The target is an aminopyrimidine aminohydrolase from Bacillaceae.

Target sequence: MTQEQIKEVFIDYGYERWWDEIHHPLLSSGILDEVDQDVLAAFFEIYAFPVDEVCSFMEFAVHFSVFQRLYARGINMAWL

Starting antibody Fv, with heavy (H:) and light (L:) chains each numbered sequentially and target residues left unprefixed: VH: EVQLVQSGPELKKPGASVKVSCKASGYDLTIRRRNWVRQAPGQGLEWMGWIFTLTDIKTYADDFKGRFVFSLDTSVSTAYLQISSLKAEDTAVYYCERNISENNWGQGTLVTVSS VL: DIQVTQSPSSLSASVGDRVTITCITSTDVGSYRNWYQQKPGKVPKLLISGANTLQPGVPSRFSGSGSGTDFTLTISSLQPEDVATYYCLQRYRFPPTFGQGTKVEIK

A model of the two together, with the target as the first chain:
């Protein structure tokens, strides 16, 4: 994803403050460079983070890395 | 460009229920959530909450926890607001909306509750 | 909830007048704020997002200024088509909250 595409998904889910806090380390890390917008969207919807809670980049990266492993192994997250 | 088209006006008695629809139509834009906003006659705007498109997870502002239920039918790209046990103070225009910082509102649905 | 107090509740001004509408918030909301215009019988229209980002098609006579606790919408030269109710919104914390509105009339 481009910077604009990543920001769009953050804004669409109401995470503008989260984007503003972490976009520099997020973009520098490249963690989302090869990720589809729909995968990021699924992450936000499944985790359903409160919009008032602005997590650090490290917290984002841990959550997304776990999600991405589970998402890549199976489409259905229902084994919980 | 996405258009949000809402169902027509409703006239209801106290104690009844109403279901307002908000259909998304238009060219090739992804809608990730649907927001709901209330405006009572002669009053200001109130943010009610939203529903996520993929997971159907709902978020309500405190004043709207209870009788107000959001739902979604993705097969027809339509979100719904259901209000049960209608009261006179529920008389308002109800708007659906895509994103808070984008200019993408439904035309509004007047719900009138009177005896 | 963040309280948003908007003033004045209504105003009447002549065409060409400078009009200012002020919102005061209970918490510093930074630039996470919007201004809306609602003409009678119409849907709300976003005029300004953030501190002073004018939306497409909004005349340059509209501007935003101020701080995250005390911010202002200015109409530099009031026009007949500007008759409307104006709302500010904070989007810093859930739930987003509106000011109570300012009705602007000509005369």
């Amino acid at each position: 994803m481009t910077q604009e595409q990543i920001k769009e998904v953050f804004i669409d889910y109401g995470y503008e403050r989260w984007w503003d806090e972490i976009h520099h380390p997020l973009l520098s890390s490249g963690i989302l460079d090869e990720v589809d917008q729909d995968v990021l969207a699924a992450f936000f919807e499944i985790y359903a983070f409160p919009v008032d809670e602005v997590c650090s980049f490290m917290e984002f990266a841990v959550h997304f890395s776990v999600f991405q492993r589970l998402y890549a192994r199976g489409i259905n997250m229902a084994w919980l | 460009e996405v258009q949000l088209v809402q169902s027509g006006p409703e006239l209801k008695k106290p104690g009844a229920s109403v279901k307002v629809s908000c259909k998304a139509s238009g060219y090739d834009l992804t809608i990730r959530r649907r927001n709901w906003v209330r405006q009572a006659p002669g009053q200001g705007l109130e943010w009610m909450g939203w529903i996520f498109t993929l997971t159907d997870i709902k978020t309500y502002a405190d004043d709207f926890k209870g009788r107000f239920v959001f739902s979604l039918d993705t097969s027809v790209s339509t979100a719904y607001l259901q209000i049960s046990s209608l009261k006179a103070e529920d008389t308002a225009v109800y708007y659906c909306e895509r994103n808070i910082s984008e200019n993408n509102w439904g035309q509004g649905t007047l719900v009138t509750v009177s005896s | 909830d963040i309280q948003v107090t908007q003033s004045p509740s209504s105003l009447s001004a002549s065409v060409g007048d400078r009009v200012t509408i002020t919102c005061i918030t209970s918490t510093d909301v930074g630039s996470y704020r919007n201004w809306y215009q609602q003409k009678p019988g119409k849907v709300p229209k976003l005029l300004i997002s953030g501190a002073n980002t004018l939306q497409p098609g909004v005349p340059s006579r509209f501007s935003g200024s101020g701080s995250g606790t005390d911010f202002t919408l200015t109409i530099s030269s009031l026009q007949p088509e500007d008759v409307a109710t104006y709302y500010c919104l904070q989007r810093y914390r859930f739930p987003p909250t509106f000011g109570q509105g300012t009705k602007v009339e000509i005369k």

All structures and outcomes here are computed predictions, with no experimental check.

## Candidate 1: L:Tyr32Trp

L:Tyr32, in CDR-L1, lies against the target's Glu16, Arg17 and Asp20, hydrogen bonding to Asp20. Swapping in tryptophan appears to compromise predicted binding severely. The model cannot place the antibody reliably; perhaps the larger ring, lacking a hydroxyl, fits this charged patch poorly.

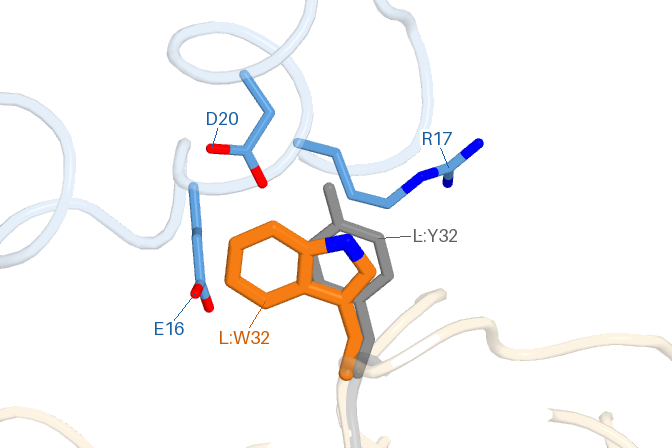
L:Tyr32Trp laid onto the earlier pose near Glu16, Arg17 and Asp20, with the old side chain gray, the new one orange and target residues blue. Throughout, dashed lines are the polar contacts of just the one model drawn; some don't hold up in repeat predictions, and the text doesn't count them.

## Candidate 2: H:Leu54Val

H:Leu54, in CDR-H2, rests on Ala42 and Glu45, and its backbone hydrogen bonds to Glu45. Modelling valine suggests much poorer binding. No dependable binding arrangement emerges. A shorter side chain that branches beside the backbone may sit badly against this helix.

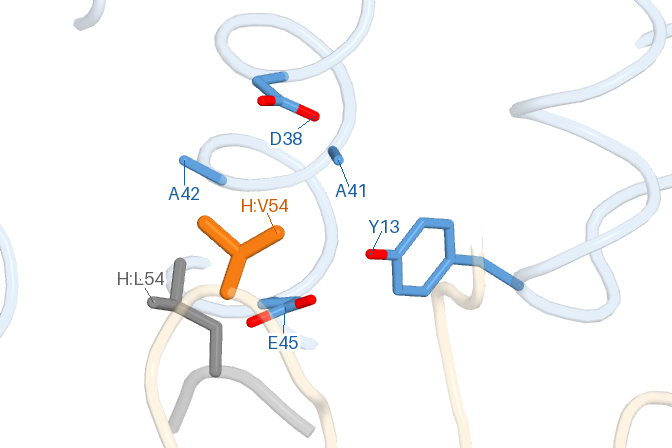
H:Leu54Val near Ala41, Ala42 and Glu45.

## Candidate 3: L:Tyr32Gln

Glutamine now replaces the tyrosine that touches Glu16, Arg17 and Asp20. The prediction is probably a worse binder. L:Gln32 ends up against Val51 and Asp52, and H:Arg32 loses its salt bridge to Asp38, in a shifted pose. Tyrosine's ring and hydroxyl together may be what holds this loop in place.

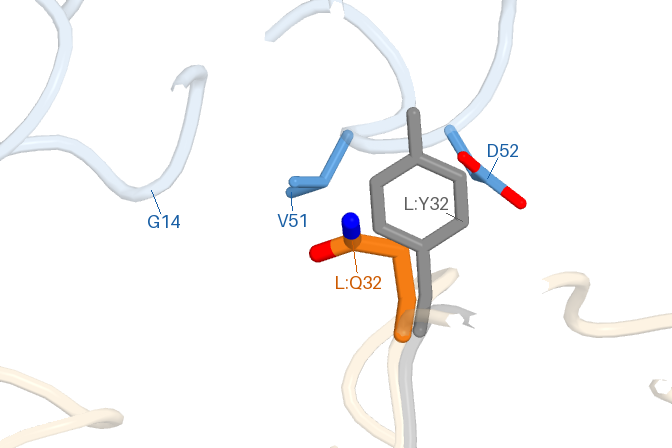
L:Tyr32Gln near Val51 and Asp52, with the old binder laid onto the new pose.

## Candidate 4: H:Ile31Leu

H:Ile31, in CDR-H1, has no consistent contact with the target. Moving its branch point outward, as leucine does, improves modelled binding. H:Leu31 settles against Asp38 and Ala41 and makes a backbone hydrogen bond to Tyr13, while H:Arg33 gains contacts at Asp12 and Tyr13. Leucine plausibly lets the loop seat more closely. This becomes the baseline.

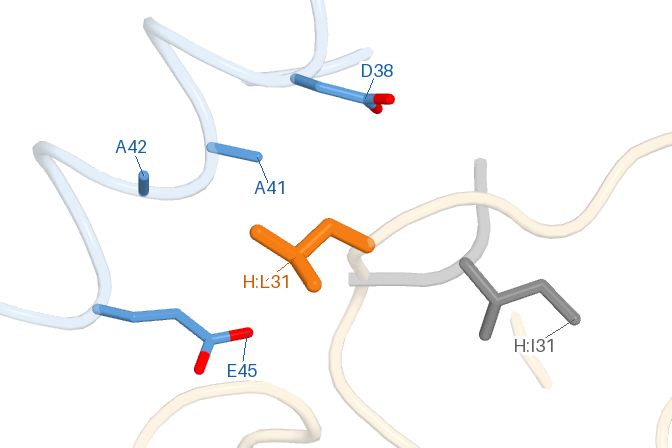
H:Ile31Leu near Asp38 and Ala41, with the old binder laid onto the new pose.

## Candidate 5: H:Phe52Lys

H:Phe52, in CDR-H2, touches Tyr13, Glu45 and Ala48. The likely effect of lysine is that predicted binding gets weaker. It keeps the Glu45 contact and hydrogen bonds to the Phe44 backbone, but leaves Tyr13 and Ala48. A thin, charged chain probably cannot cover the surface the ring does.

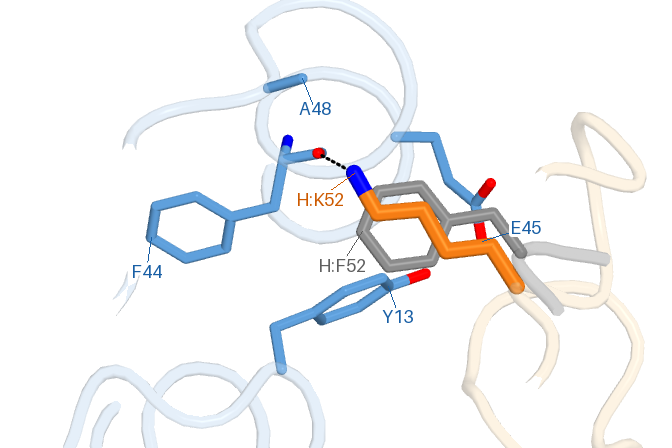
H:Phe52Lys near Tyr13, Phe44, Glu45 and Ala48.

## Candidate 6: L:Arg91Gln

L:Arg91, in CDR-L3, forms a salt bridge with Glu16. Glutamine appears to be neutral for predicted binding. It still hydrogen bonds to Glu16, so a polar partner may be enough without the charge. The baseline keeps arginine.

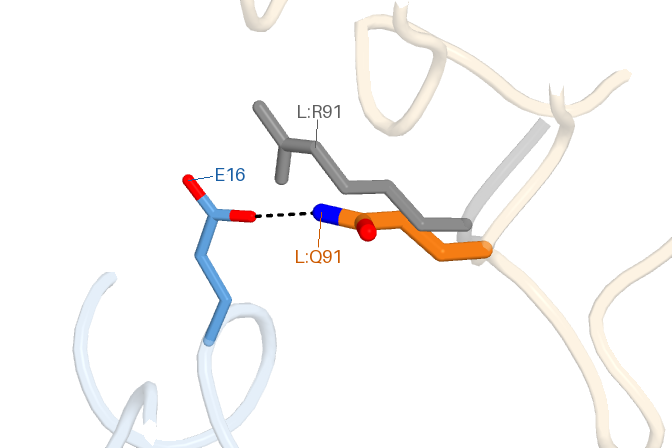
L:Arg91Gln beside Glu16.

## Candidate 7: L:Arg91Gly

Glycine removes the side chain that pairs with Glu16 altogether. The calculation suggests far poorer binding, and the antibody's placement becomes uncertain. Unlike glutamine, glycine offers Glu16 no side-chain partner, and it may also loosen the loop.

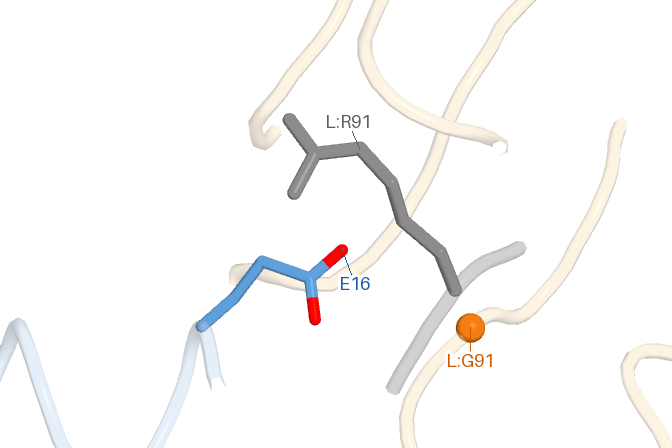
L:Arg91Gly beside Glu16.

## Candidate 8: L:Phe94Glu

L:Phe94, in CDR-L3, leans on Val51 and hydrogen bonds to Asp52 through its backbone. With glutamate, the model indicates a probably better binder. Both contacts survive, so the ring seems dispensable. Elsewhere, H:Arg32 trades its Asp38 salt bridge for one with Glu8, and H:Trp50 leaves Val51. The local contacts don't explain the gain. The mutation joins H:Ile31Leu in the baseline.

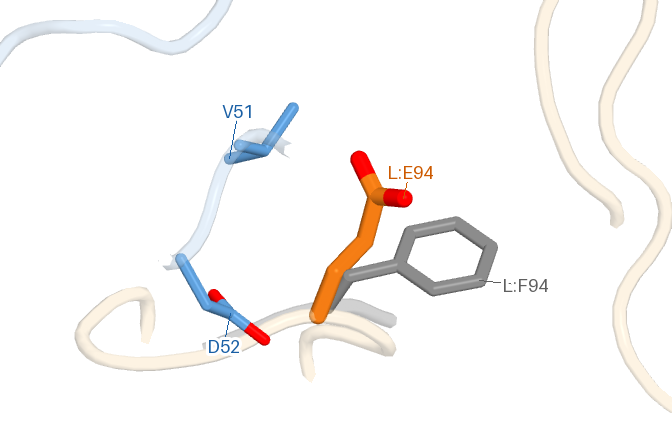
L:Phe94Glu near Val51 and Asp52.

## Candidate 9: H:Leu54Ile

Isoleucine replaces the leucine lying on Ala42 and Glu45. This small change of shape impairs modelled binding. The old contacts remain and Ala41 is added, so lost contact here isn't the explanation. Isoleucine and valine both branch beside the backbone, which this loop position may dislike.

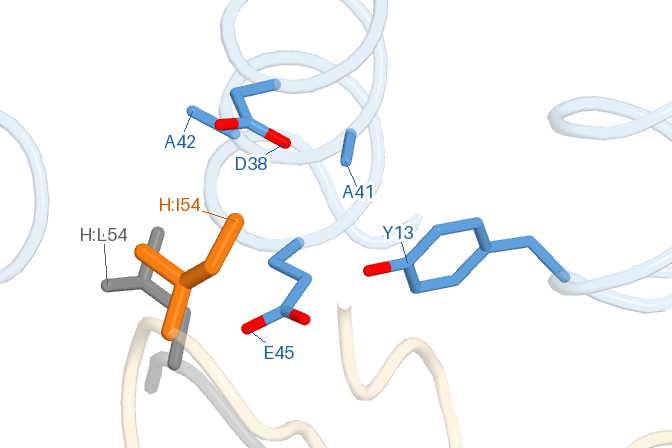
H:Leu54Ile near Ala41, Ala42 and Glu45.

## Candidate 10: L:Arg93Met

L:Arg93, in CDR-L3, touches Asp52 and sits near the target's like-charged Arg17. With methionine, binding is expected to get neither stronger nor weaker. The Asp52 contact stays and the like-charge pairing goes, suggesting that any repulsion costs little. The baseline is unchanged.

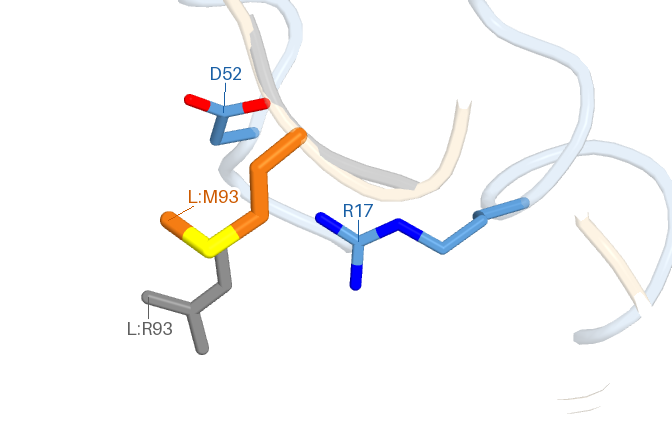
L:Arg93Met near Arg17 and Asp52.

## Candidate 11: H:Asn99Tyr

H:Asn99, in CDR-H3, nestles against Ile11 and Asp12 and hydrogen bonds to Asp12. Tyrosine appears to compromise predicted binding. The ring also reaches Gly14, but the hydrogen bond disappears, along with H:Arg32's salt bridge to Glu8 and H:Arg33's bond to the Asp12 backbone. Its bulk probably disturbs the polar network.

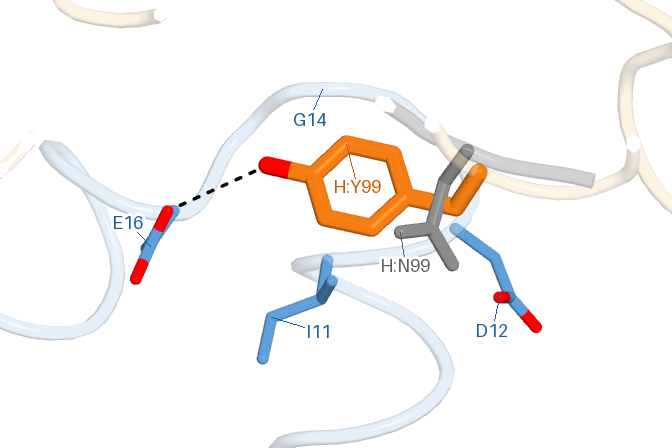
H:Asn99Tyr near Ile11, Asp12 and Gly14.

## Candidate 12: H:Phe52Ile

Isoleucine takes the place of the ring spanning Tyr13, Glu45 and Ala48. Modelling suggests much poorer binding. H:Ile52 keeps Tyr13 and Glu45 but misses Ala48, and H:Arg32 loses its backbone bond to Tyr13. Since lysine also falls short, the ring's shape and reach seem to matter beyond simple hydrophobicity.

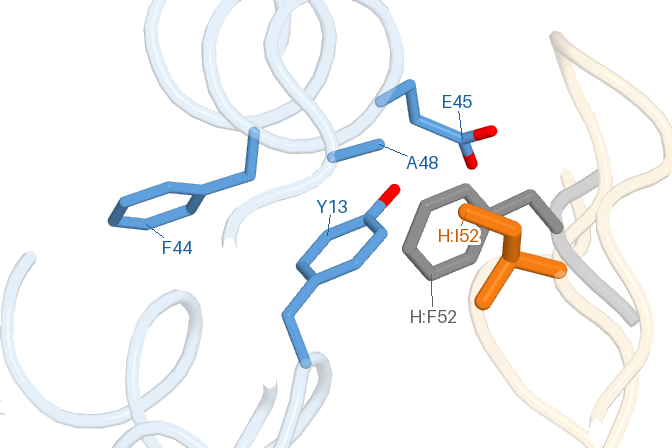
H:Phe52Ile near Tyr13, Glu45 and Ala48.

## Candidate 13: H:Ser101Leu

H:Ser101, in CDR-H3, hydrogen bonds to Glu16. Leucine is predicted to make a worse binder. It presses against Ile11 and Glu16, but the hydrogen bond is gone. Greasy contact is probably a poor exchange for a hydroxyl beside a carboxylate.

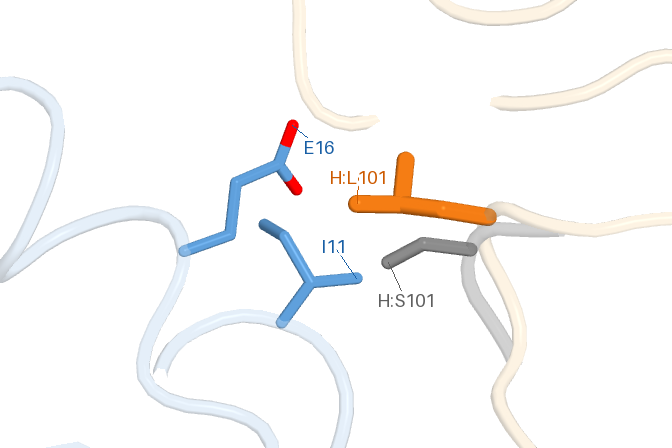
H:Ser101Leu near Ile11 and Glu16.

## Candidate 14: H:Thr55Asp

H:Thr55, in CDR-H2, hydrogen bonds to Glu45 through both backbone and side chain, and touches Ile46. Aspartate sharply impairs modelled binding. The complex has no trustworthy geometry, possibly because a hydrogen bond donor has become a negative charge facing Glu45.

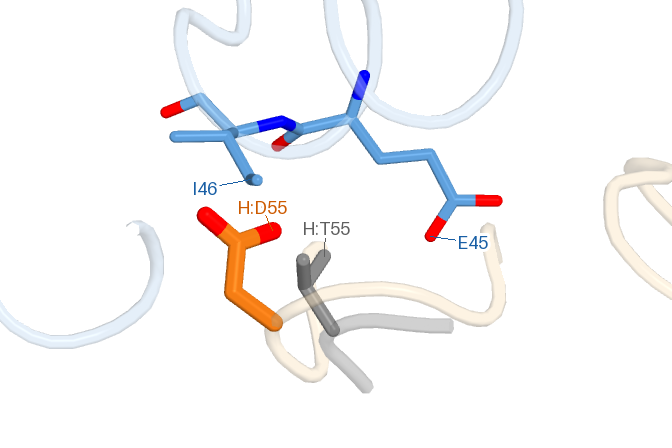
H:Thr55Asp laid onto the earlier pose near Glu45 and Ile46.

## Candidate 15: H:Arg32Lys

H:Arg32, in CDR-H1, forms salt bridges with Glu8 and Asp12, lies against Tyr13, and bonds to Tyr13 through its backbone. The likely effect of lysine is much weaker predicted binding. It holds only Asp12, and H:Ser101 loses its bond to Glu16. Charge alone seems insufficient; arginine's broad guanidinium group may be needed to span the acids.

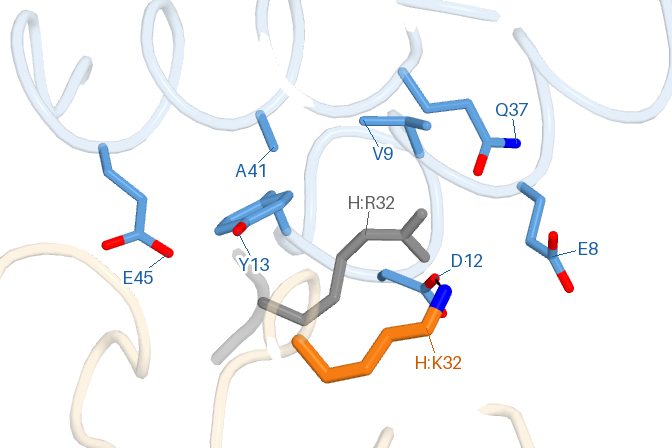
H:Arg32Lys near Glu8, Asp12 and Tyr13.

## Candidate 16: H:Arg32Asn

Asparagine replaces the same arginine linking Glu8, Asp12 and Tyr13. It appears to compromise predicted binding, though less than lysine does. The salt bridges vanish, and H:Glu102 now sits near the like-charged Glu8. H:Asn32 still touches Asp12 and keeps the backbone bond to Tyr13, which may explain the milder loss.

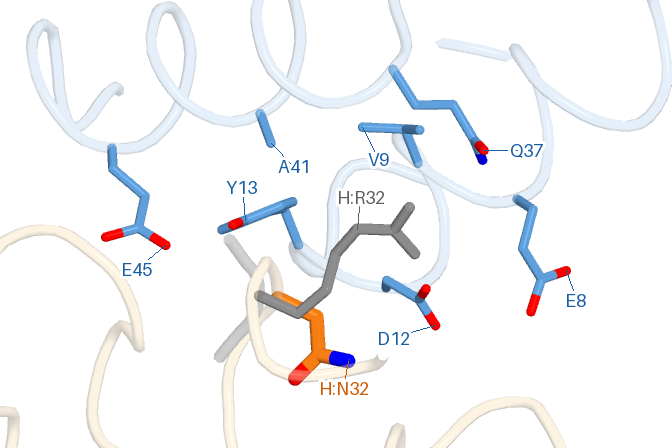
H:Arg32Asn near Glu8, Asp12 and Tyr13.

## Candidate 17: H:Asn99Phe

Phenylalanine replaces the asparagine that touches Ile11 and hydrogen bonds to Asp12. The calculation suggests poorer binding. The ring contacts both residues without the hydrogen bond and, as with tyrosine, H:Arg32 loses Glu8 and H:Arg33 loses its bond to the Asp12 backbone. This spot seems to suit a small polar side chain.

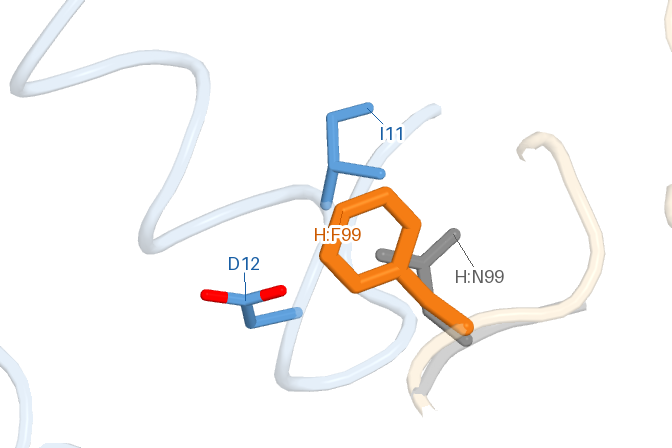
H:Asn99Phe near Ile11 and Asp12.

## The resulting design

The best design is candidate 8, carrying H:Ile31Leu and L:Phe94Glu. It is predicted to bind far better than the starting antibody, with moderate confidence in the modelled interface.

Final sequence: VH: EVQLVQSGPELKKPGASVKVSCKASGYDLTLRRRNWVRQAPGQGLEWMGWIFTLTDIKTYADDFKGRFVFSLDTSVSTAYLQISSLKAEDTAVYYCERNISENNWGQGTLVTVSS VL: DIQVTQSPSSLSASVGDRVTITCITSTDVGSYRNWYQQKPGKVPKLLISGANTLQPGVPSRFSGSGSGTDFTLTISSLQPEDVATYYCLQRYREPPTFGQGTKVEIK

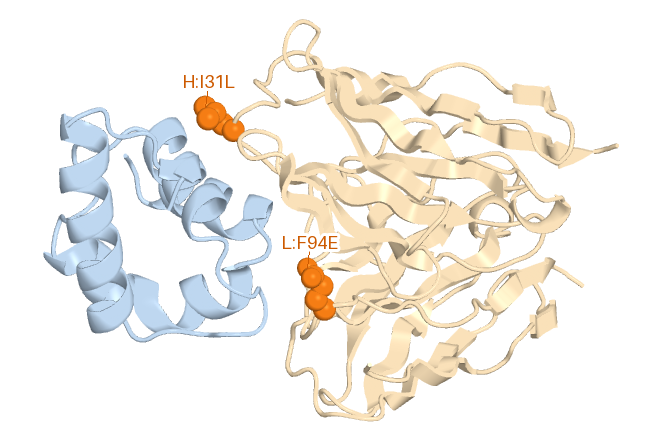
The whole final complex, with the target pale blue, the binder pale orange and side chains that differ from the start as orange spheres.

## What this target wants

Along the acidic stretch of Glu8, Asp12 and Glu16, the predictions favor well-placed hydrogen bond donors: arginine at H:32, asparagine at H:99, serine at H:101, and arginine or glutamine at L:91. H:Arg33 and H:Arg98 also engage this stretch, though neither is mutated here. Tyrosine at L:32 suits the neighboring Arg17 and Asp20.

Across Tyr13 and the helix bearing Ala41, Ala42 and Glu45, they favor specific shapes: leucine over isoleucine at H:31 and H:54, phenylalanine at H:52, and threonine at H:55 to bond with Glu45. The edge near Val51 and Asp52 looks more forgiving, accepting methionine at L:93 and preferring glutamate to phenylalanine at L:94.

The predictions argue against bulky rings or greasy side chains in place of the small polar CDR-H3 residues, an acid facing Glu45, and glycine at L:91. Even conservative-looking swaps, such as H:Arg32Lys, H:Leu54Val and L:Tyr32Trp, carry large predicted losses.